# Reading a Nanobody Interface on a Flagellar Rod Protein

The target is a flagellar basal body rod protein from Desulfovibrionaceae, part of the rod that links the flagellum to its motor in the cell envelope. The chain shown may be only one domain of it.

Target sequence: MSIDVNVQALGGFATAAAVTANNVANSNTPGFKQSRTEFETGPDGEGMRVGSIDVDNSPGPAIPASGLPEDGGPARLAPGLIEGSNTDIGTQMVDLGLVQNAYAANVAAVRTQDQLAGTVLDMIA

The binder is a nanobody, a single antibody domain that contacts its target mainly through three loops, CDR1, CDR2 and CDR3. Residues are numbered sequentially along each chain, not by an antibody scheme.

Starting design sequence: QVQLVESGGGSVQAGGSLRLSCAASGSTFILIAMGWFRQAPGKEREGVAALLTLTGSTYYADSVKGRFTVSLDNAKNTVYLQMNSLKPEDTALYYCAAKGHPVENNRPSEPYTYWGQGTQVTVSA

The two are predicted to dock like this:
């Protein structure tokens, strides 16, 4: 039997991992602003769930733009300079590891394999 | 925007095998999990199998453990359900479900579950 608190926690950590993975995948995308997952207390003050996915709009670094003859592409700062992503790869990889550990801890809290399968299927549905 | 197309259903005698496929197309999204669900006439829809991308782990309902295998081919954006040792009790309409974050302007939005139309599996004695 699935537990509503477990379902919300597993879904929330899966979301956090997805957001972190997207930040990493776009760490070389000019002008990309990383997002972060904000959690909130679940219903009745129990558990946790995703409250929002927020964008961090702080500026990224100026980097040399070599090569292609593109006029004014997105994130252009000046001739020969573009704004890189504000994603900090090191921080994101650490956060991903923490999310994976938190996910594993929630899986370990489930008493049986049958209950775990039900919880995962309920998270999807 | 994301479309799931199932295939591979059909009729088979007990003891036989079928392989269901579920191909995702349309807008990109960050896949969190995929699952297979089934509904026999007069019964509630039940979960069959799931795969989580965060851990790569697979999960199965008790009724299909050891007989069914779920897998994902990332290169083809296709999930499979290999069904072996089929029994008449496996007769049902099988649905593919994918939970993920649609990506808009390189940013993930809230998670959403996409469902296929279903493919009929009929197992005769």
């Amino acid at each position: 039997m699935s537990i509503d608190v477990n379902v919300q926690a597993l879904g929330g950590f899966a979301t956090a991992a997805a957001v972190t993975a997207n930040n990493v995948a776009n760490s070389n995308t000019p002008g990309f602003k990383q997002s972060r997952t904000e959690f909130e207390t679940g219903p009745d003050g129990e558990g946790m769930r995703v409250g929002s996915i927020d964008v961090d709009n702080s500026p990224g670094p100026a980097i040399p733009a070599s090569g292609l003859p593109e006029d004014g592409g997105p994130a252009r700062l000046a001739p020969g300079l573009i704004e890189g992503s504000n994603t900090d790869i090191g921080t994101q990889m650490v956060d991903l590891g923490l999310v994976q550990n938190a996910y594993a801890a929630n899986v370990a809290a489930v008493r049986t394999q049958d209950q775990l399968a039900g919880t995962v299927l309920d998270m999807i549905a | 925007q994301v479309q799931l197309v199932e295939s591979g259903g059909g009729s088979v005698q007990a003891g036989g095998s079928l392989r269901l496929s579920c191909a995702a197309s349309g807008s990109t999204f960050i896949l969190i999990a995929m699952g297979w669900f089934r509904q026999a006439p007069g019964k509630e829809r039940e979960g069959v199998a799931a795969l989580l991308t965060l851990t790569g782990s697979t999960y199965y309902a008790d009724s299909v453990k050891g007989r069914f295998t779920v897998s994902l081919d990332n290169a083809k954006n296709t999930v499979y359900l290999q069904m072996n040792s089929l029994k008449p009790e496996d007769t049902a309409l099988y649905y593919c479900a994918a939970k993920g974050h649609p990506v808009e302007n390189n940013r993930p939005s809230e998670p959403y579950t996409y469902w296929g139309q279903g493919t009929q599996v009929t197992v005769s004695a």

Every structure and binding effect described here comes from computation; none has been measured.

In the starting model, the nanobody lies across two target helices, one near each end of the target chain. CDR1 places I30 and I32 against A18, N22 and A14 of the first helix, while A33 meets I124 near the end of the second. CDR2 brings L52, L54, T55 and Y59 to a patch that includes Y103, A117 and V120. CDR3 reaches further: H101 meets T15, N106 meets F32 and R107 meets V55. Framework residues F37 and W115 cover the target's last few residues.

## The outer stretch of CDR3

What happens when two CDR3 residues become hydrophobic together, in the mutant P108V + E110M?

Result: a predicted gain, so both substitutions enter the running best. P108 has only marginal contact with V19, N22 and I53, whereas V108 settles firmly against V19 and N22. E110 has no lasting partner on the target, but M110 reaches V50, S52 and I53. A likely reason is that hydrophobic side chains suit this partly greasy surface better. The two changes came together, so their shares of the gain can't be separated.

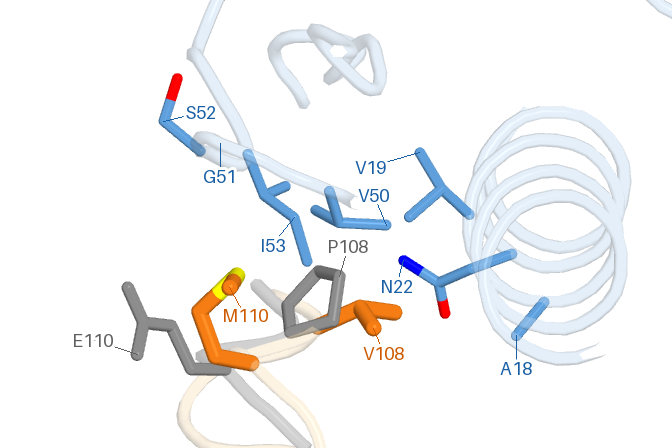
Close-up of P108V + E110M near target residues V19, N22, V50, S52 and I53, with old side chains in gray, new ones in orange and the target in blue. Throughout, dashed lines are the polar contacts of just the one model drawn; some don't hold up in repeat predictions, and the text doesn't count them.

## CDR2 and CDR1 over the helices

Can a small, partly polar residue stand in for a leucine in CDR2, as in L52T?

Result: the mutant is a much poorer predicted binder, and the running best keeps L52. That leucine rests against Y103 and V120 of the target. The model offers no dependable placement for T52, so its contacts can't be compared. The loss is consistent with threonine being too small and too polar to replace leucine's hydrophobic contact.

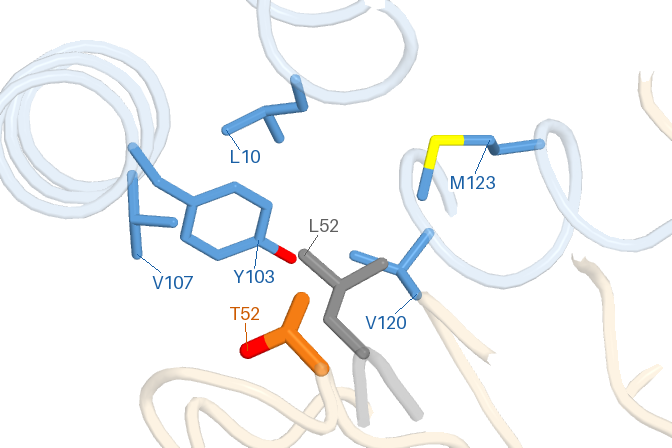
Close-up of L52T near target residues L10, Y103, V107, V120 and M123.

What does a long, positively charged side chain do a little further along CDR2, in S57R?

Result: predicted binding is essentially unchanged, and S57 stays. Both the serine and the arginine make only slight contact with the target's V107. Elsewhere, the binder's D62 now comes close to the target's D114, a pairing of like charges. The extra length and charge seem to find no useful partner here.

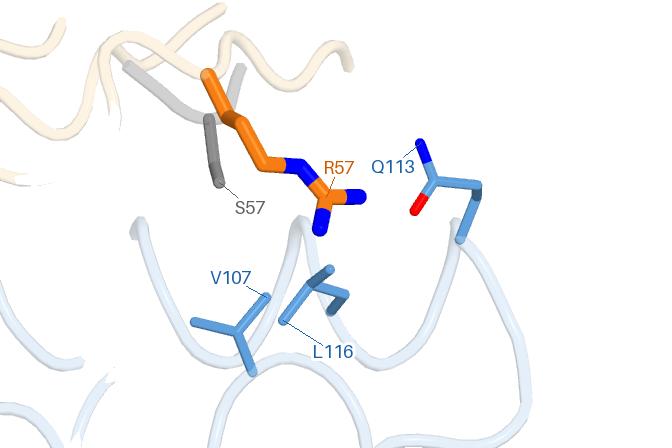
Close-up of S57R near target residues V107, Q113 and L116.

How does CDR1 respond to a large aromatic residue at position 32, in I32W?

Result: this substitution is computed to be strongly unfavorable, and I32 remains in the running best. The isoleucine sits against A14 on the target's first helix. W32 has no trustworthy modelled position, so the contacts themselves don't explain the loss. Tryptophan's bulk is one possible cause.

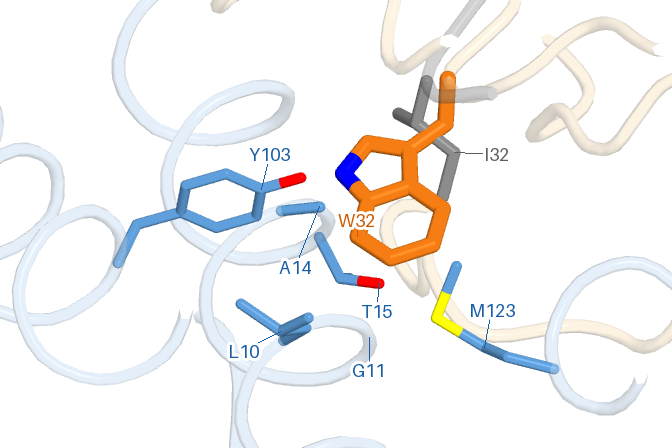
I32W laid onto the running best's pose, near target residues L10, G11, A14, Y103 and M123.

Does a different aromatic residue at the same position, in I32Y, behave the same way?

Result: no clear change in predicted binding, and the isoleucine is kept. Y32 still touches A14, adds contacts with G11, Y103 and M123, and its side chain hydrogen-bonds to the backbone of G11. Meanwhile, L52 loses Y103 and M110 loses S52. The new contacts may be offset by those losses. Since tyrosine is tolerated, aromaticity alone can't account for the tryptophan result.

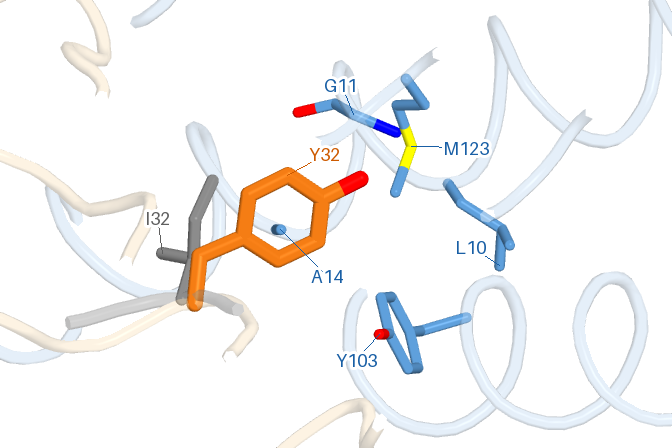
Close-up of I32Y near target residues L10, G11, A14, Y103 and M123.

Would a longer, hydrophobic side chain suit CDR2 position 55, as in T55M?

Result: the mutant is a better predicted binder, and M55 joins the running best. T55 touches Y103 alone, while M55 covers both Y103 and A104. The binder's K99 also regains contact with I124. The simplest inference is that methionine's greater length and hydrophobic character let it cover more of this helix.

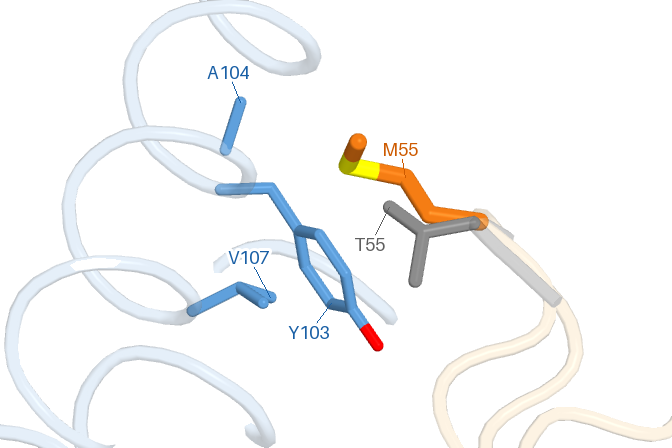
Close-up of T55M near target residues Y103, A104 and V107.

What if the small CDR1 alanine near the end of the target's second helix becomes very large, in A33W?

Result: the substitution is predicted to weaken binding, so A33 stays. Both A33 and W33 contact I124. Around the tryptophan, however, A50 loses L121, L52 loses V120 and L54 loses Y103, while I30 gains N22 and M55 gains Q100. Tryptophan's size probably disturbs its neighbors more than its own contact repays.

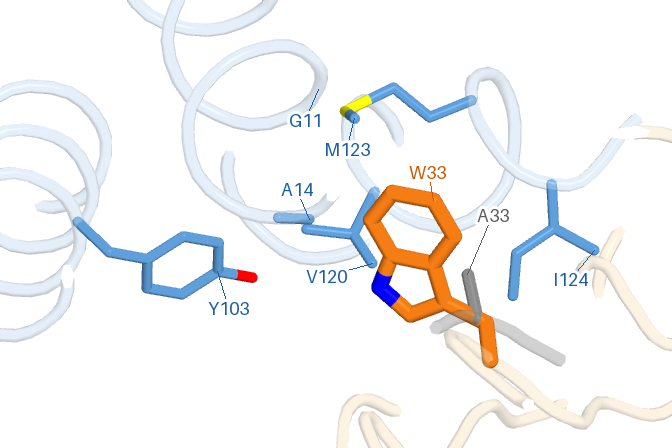
Close-up of A33W near target residues A14, Y103, V120, M123 and I124.

## Between the CDR3 tip and the CDR1 core

Must position 108 be hydrophobic, or will a polar residue do, as in V108N?

Result: a large predicted loss, and V108 is retained. The valine lies against V19 and N22. No reliable position emerges for N108, so its replacement contacts are unknown. Asparagine's polarity is a plausible problem beside V19, given that the valine already sits comfortably there.

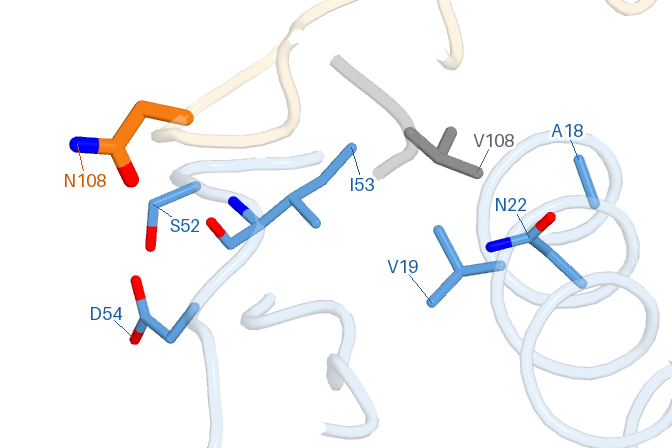
V108N laid onto the running best's pose, near target residues A18, V19, N22 and I53.

Can the glycine at CDR1 position 35 carry a large aromatic ring, in G35F?

Result: predicted binding stays about level, and G35 is kept. The glycine has only slight contact with L121 and I124, while F35 gains firm contact with M123 and I124. In exchange, A33 loses I124, F37 loses L121 and L52 loses V120. The ring appears to take over contacts that its neighbors were already making.

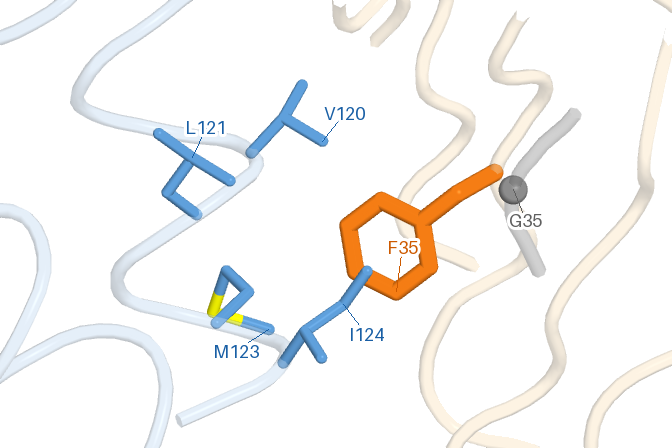
Close-up of G35F near target residues V120, L121, M123 and I124.

What follows when a charged CDR3 residue becomes a polar aromatic one, in R107Y?

Result: this substitution is predicted to strengthen binding, and Y107 enters the running best. R107 rests against V55. Y107 keeps that contact, adds F32, and hydrogen-bonds through its side chain to the backbone of K33. Tyrosine combines an aromatic ring with a polar hydroxyl, which seems to suit this mixed surface.

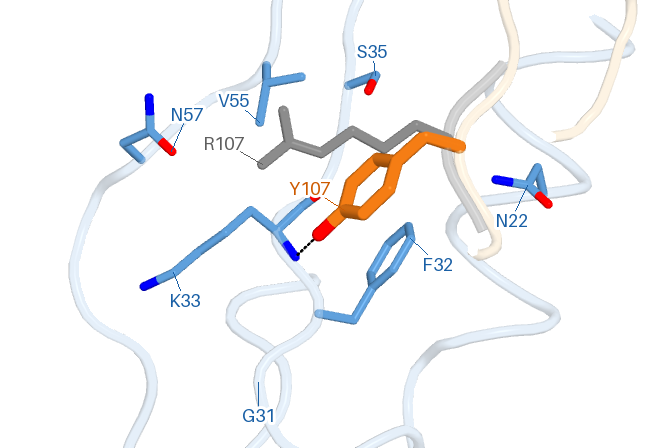
Close-up of R107Y near target residues F32, K33, S35 and V55.

## CDR2's edge and the CDR1 core

What is the combined effect of changing two tyrosines, one in CDR2 and one in CDR3, in Y59K + Y107W?

Result: the pair is predicted to weaken binding severely, and both tyrosines stay. Y59 covers A117 and V120, while Y107 contacts F32 and V55 and hydrogen-bonds to the backbone of K33. Neither K59 nor W107 has a dependable modelled position. Lysine's charge fits poorly with the hydrophobic patch under Y59, and tryptophan lacks tyrosine's hydroxyl, but nothing here shows which change matters more.

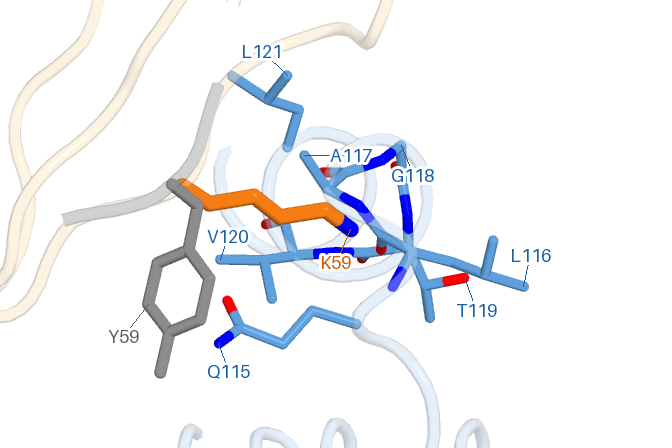
Y59K laid onto the running best's pose, near target residues L116, A117, V120 and L121.

Can CDR2 accept a proline at position 58, in T58P?

Result: the mutant is a far poorer predicted binder, and T58 remains. The threonine has only a slight contact with R111, and P58 has no lasting one. The whole predicted pose also differs, so lost side-chain contact is unlikely to be the main issue. Proline restricts the backbone, which may alter the shape of the loop.

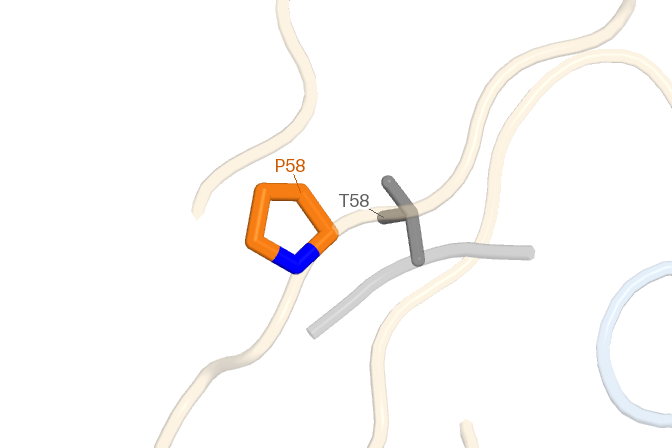
Close-up of T58P, with no target residue near enough to be drawn.

If tryptophan is very large for position 33, what about the modest step to valine, in A33V?

Result: a large predicted loss, and the alanine stays. A33 contacts I124, but V33 can't be placed with any confidence. Even this small increase in size may be too much for the position, although the contacts can't confirm it.

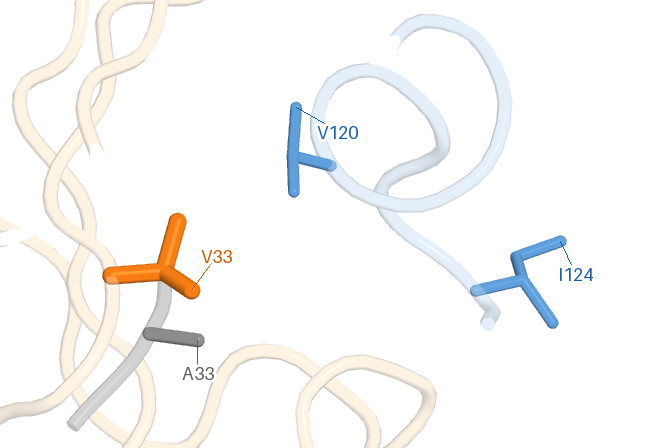
Close-up of A33V near target residues V120 and I124.

Could an aromatic residue with a hydroxyl do better there, in A33Y?

Result: the substitution is computed to be highly unfavorable, leaving A33 in place. Once more the alanine's contact with I124 is the reference, and the model gives Y33 no dependable position. All three larger residues tried here lose, which suggests limited room. Size doesn't rank them, though, because valine fares worse than tryptophan.

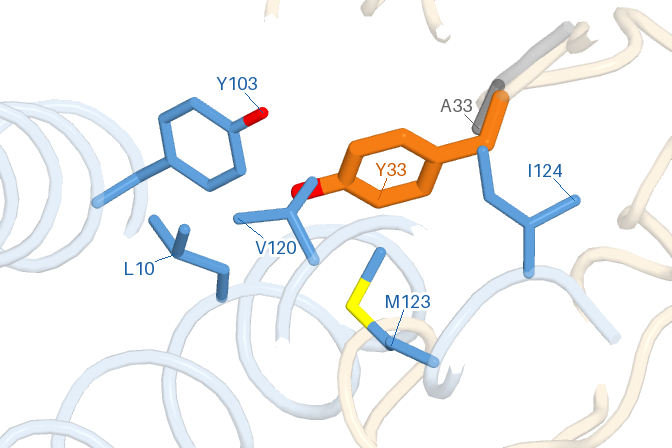
A33Y laid onto the running best's pose, near target residues L10, Y103, V120, M123 and I124.

How do an aromatic residue in CDR1 and a negative charge in CDR2 work together, in G35Y + M55D?

Result: the double mutant is predicted to destabilize the complex, and neither change is adopted. Y35 gains L121 and I124, where G35 has only slight contact with I124. D55 keeps Y103 but gives up A104. Nearby, T113 gains contact with I124, but A33 loses it, and F37 loses both L121 and A125. Aspartate's charge and shorter length may suit the Y103–A104 surface less well than methionine, but the joint test can't assign the blame.

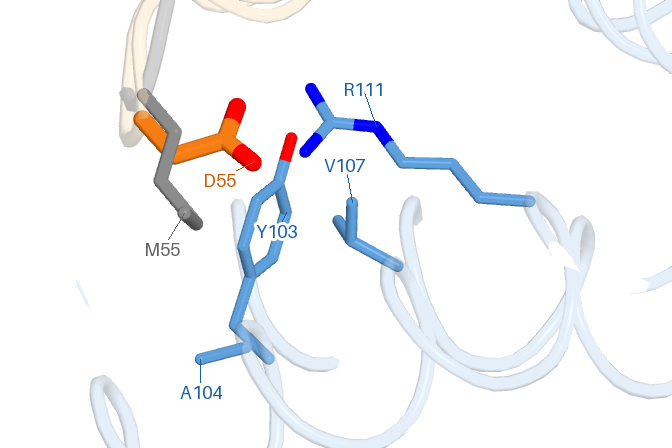
Close-up of M55D near target residues Y103, A104, V107 and R111.

## The base and flank of CDR3

What happens when the threonine near the base of CDR3 becomes a long, charged residue, in T113R?

Result: predicted binding falls sharply, and T113 is kept. The threonine's side chain hydrogen-bonds to the backbone of I124, while R113 finds no lasting partner. The pose shifts too: K99 loses I124, H101 loses A18 and N106 loses N26, with only a new contact between Y59 and L116 in return. Arginine's size and charge probably don't fit the space that threonine fills.

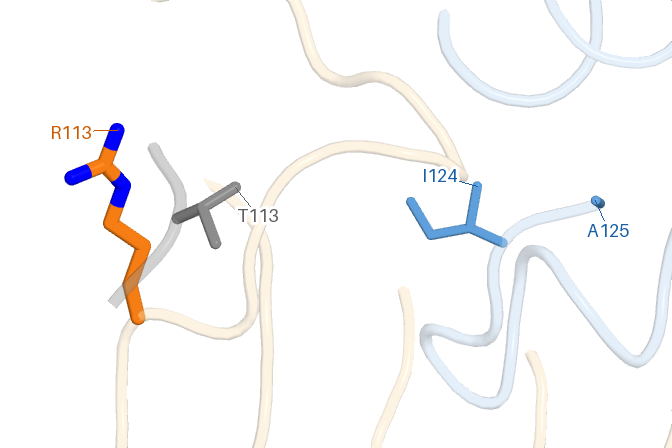
Close-up of T113R near target residues I124 and A125.

Is a hydrogen bond worth more than a hydrophobic side chain at CDR3 position 101, in H101L?

Result: the mutant is a better predicted binder, and L101 is carried forward. H101 hydrogen-bonds to T15 and also touches T15 and A18. L101 gives up the hydrogen bond but keeps both other contacts, and the neighboring P111 now reaches T15. Leucine's hydrophobic character may suit this spot beside A18 well enough to outweigh the lost bond.

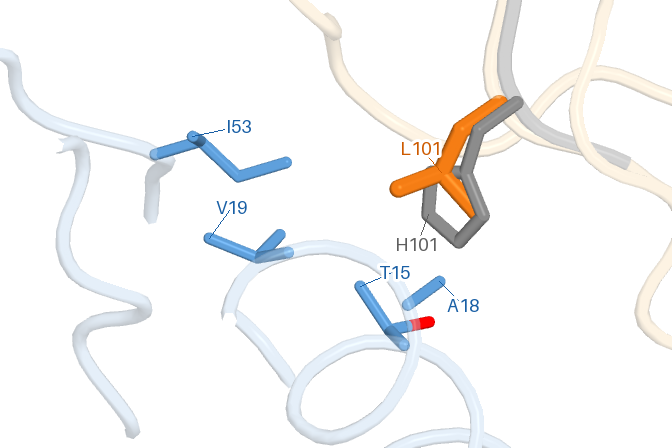
Close-up of H101L near target residues T15, A18, V19 and I53.

## The finished interface

The overall best design is the one with H101L, which also carries P108V, E110M, T55M and R107Y. It is predicted to bind far better than the starting design, though confidence in its modelled interface is only moderate.

Final design sequence: QVQLVESGGGSVQAGGSLRLSCAASGSTFILIAMGWFRQAPGKEREGVAALLTLMGSTYYADSVKGRFTVSLDNAKNTVYLQMNSLKPEDTALYYCAAKGLPVENNYVSMPYTYWGQGTQVTVSA

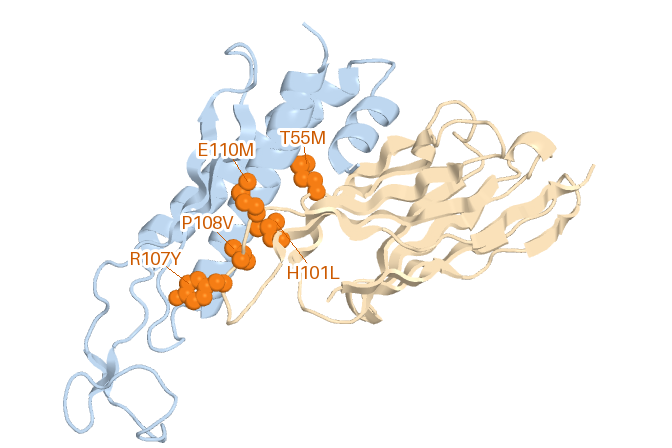
The whole final complex, with the target in pale blue, the binder in pale orange and the side chains that differ from the start as orange spheres.

## What this target wants from a binder

The predictions favor a broad, mostly hydrophobic surface across the two helices, with a few well-placed polar contacts. In CDR2, leucine at 52 is strongly preferred over threonine, and methionine at 55 over threonine, because these positions face Y103, A104 and V120. Y59 covers A117 and V120 and is worth keeping, although its replacement was tested only alongside another change. Position 57 gains nothing from arginine, and proline at 58 is best avoided.

In CDR1, position 33 should stay small: valine, tyrosine and tryptophan all lose there. Position 32 accepts isoleucine or tyrosine but not tryptophan. An aromatic ring at 35 brings no benefit on its own.

In CDR3, the predictions favor leucine at 101 against T15 and A18, and valine rather than asparagine at 108 against V19 and N22. Methionine at 110 reaches V50, S52 and I53, but its benefit was seen only together with the change at 108. Tyrosine at 107 beats arginine by joining ring contact with F32 and V55 to a hydrogen bond with the backbone of K33. At 113, threonine's small side chain and its hydrogen bond to the backbone of I124 are worth protecting from a bulky charge.

The broader lesson is that added contacts help only when neighboring residues keep theirs.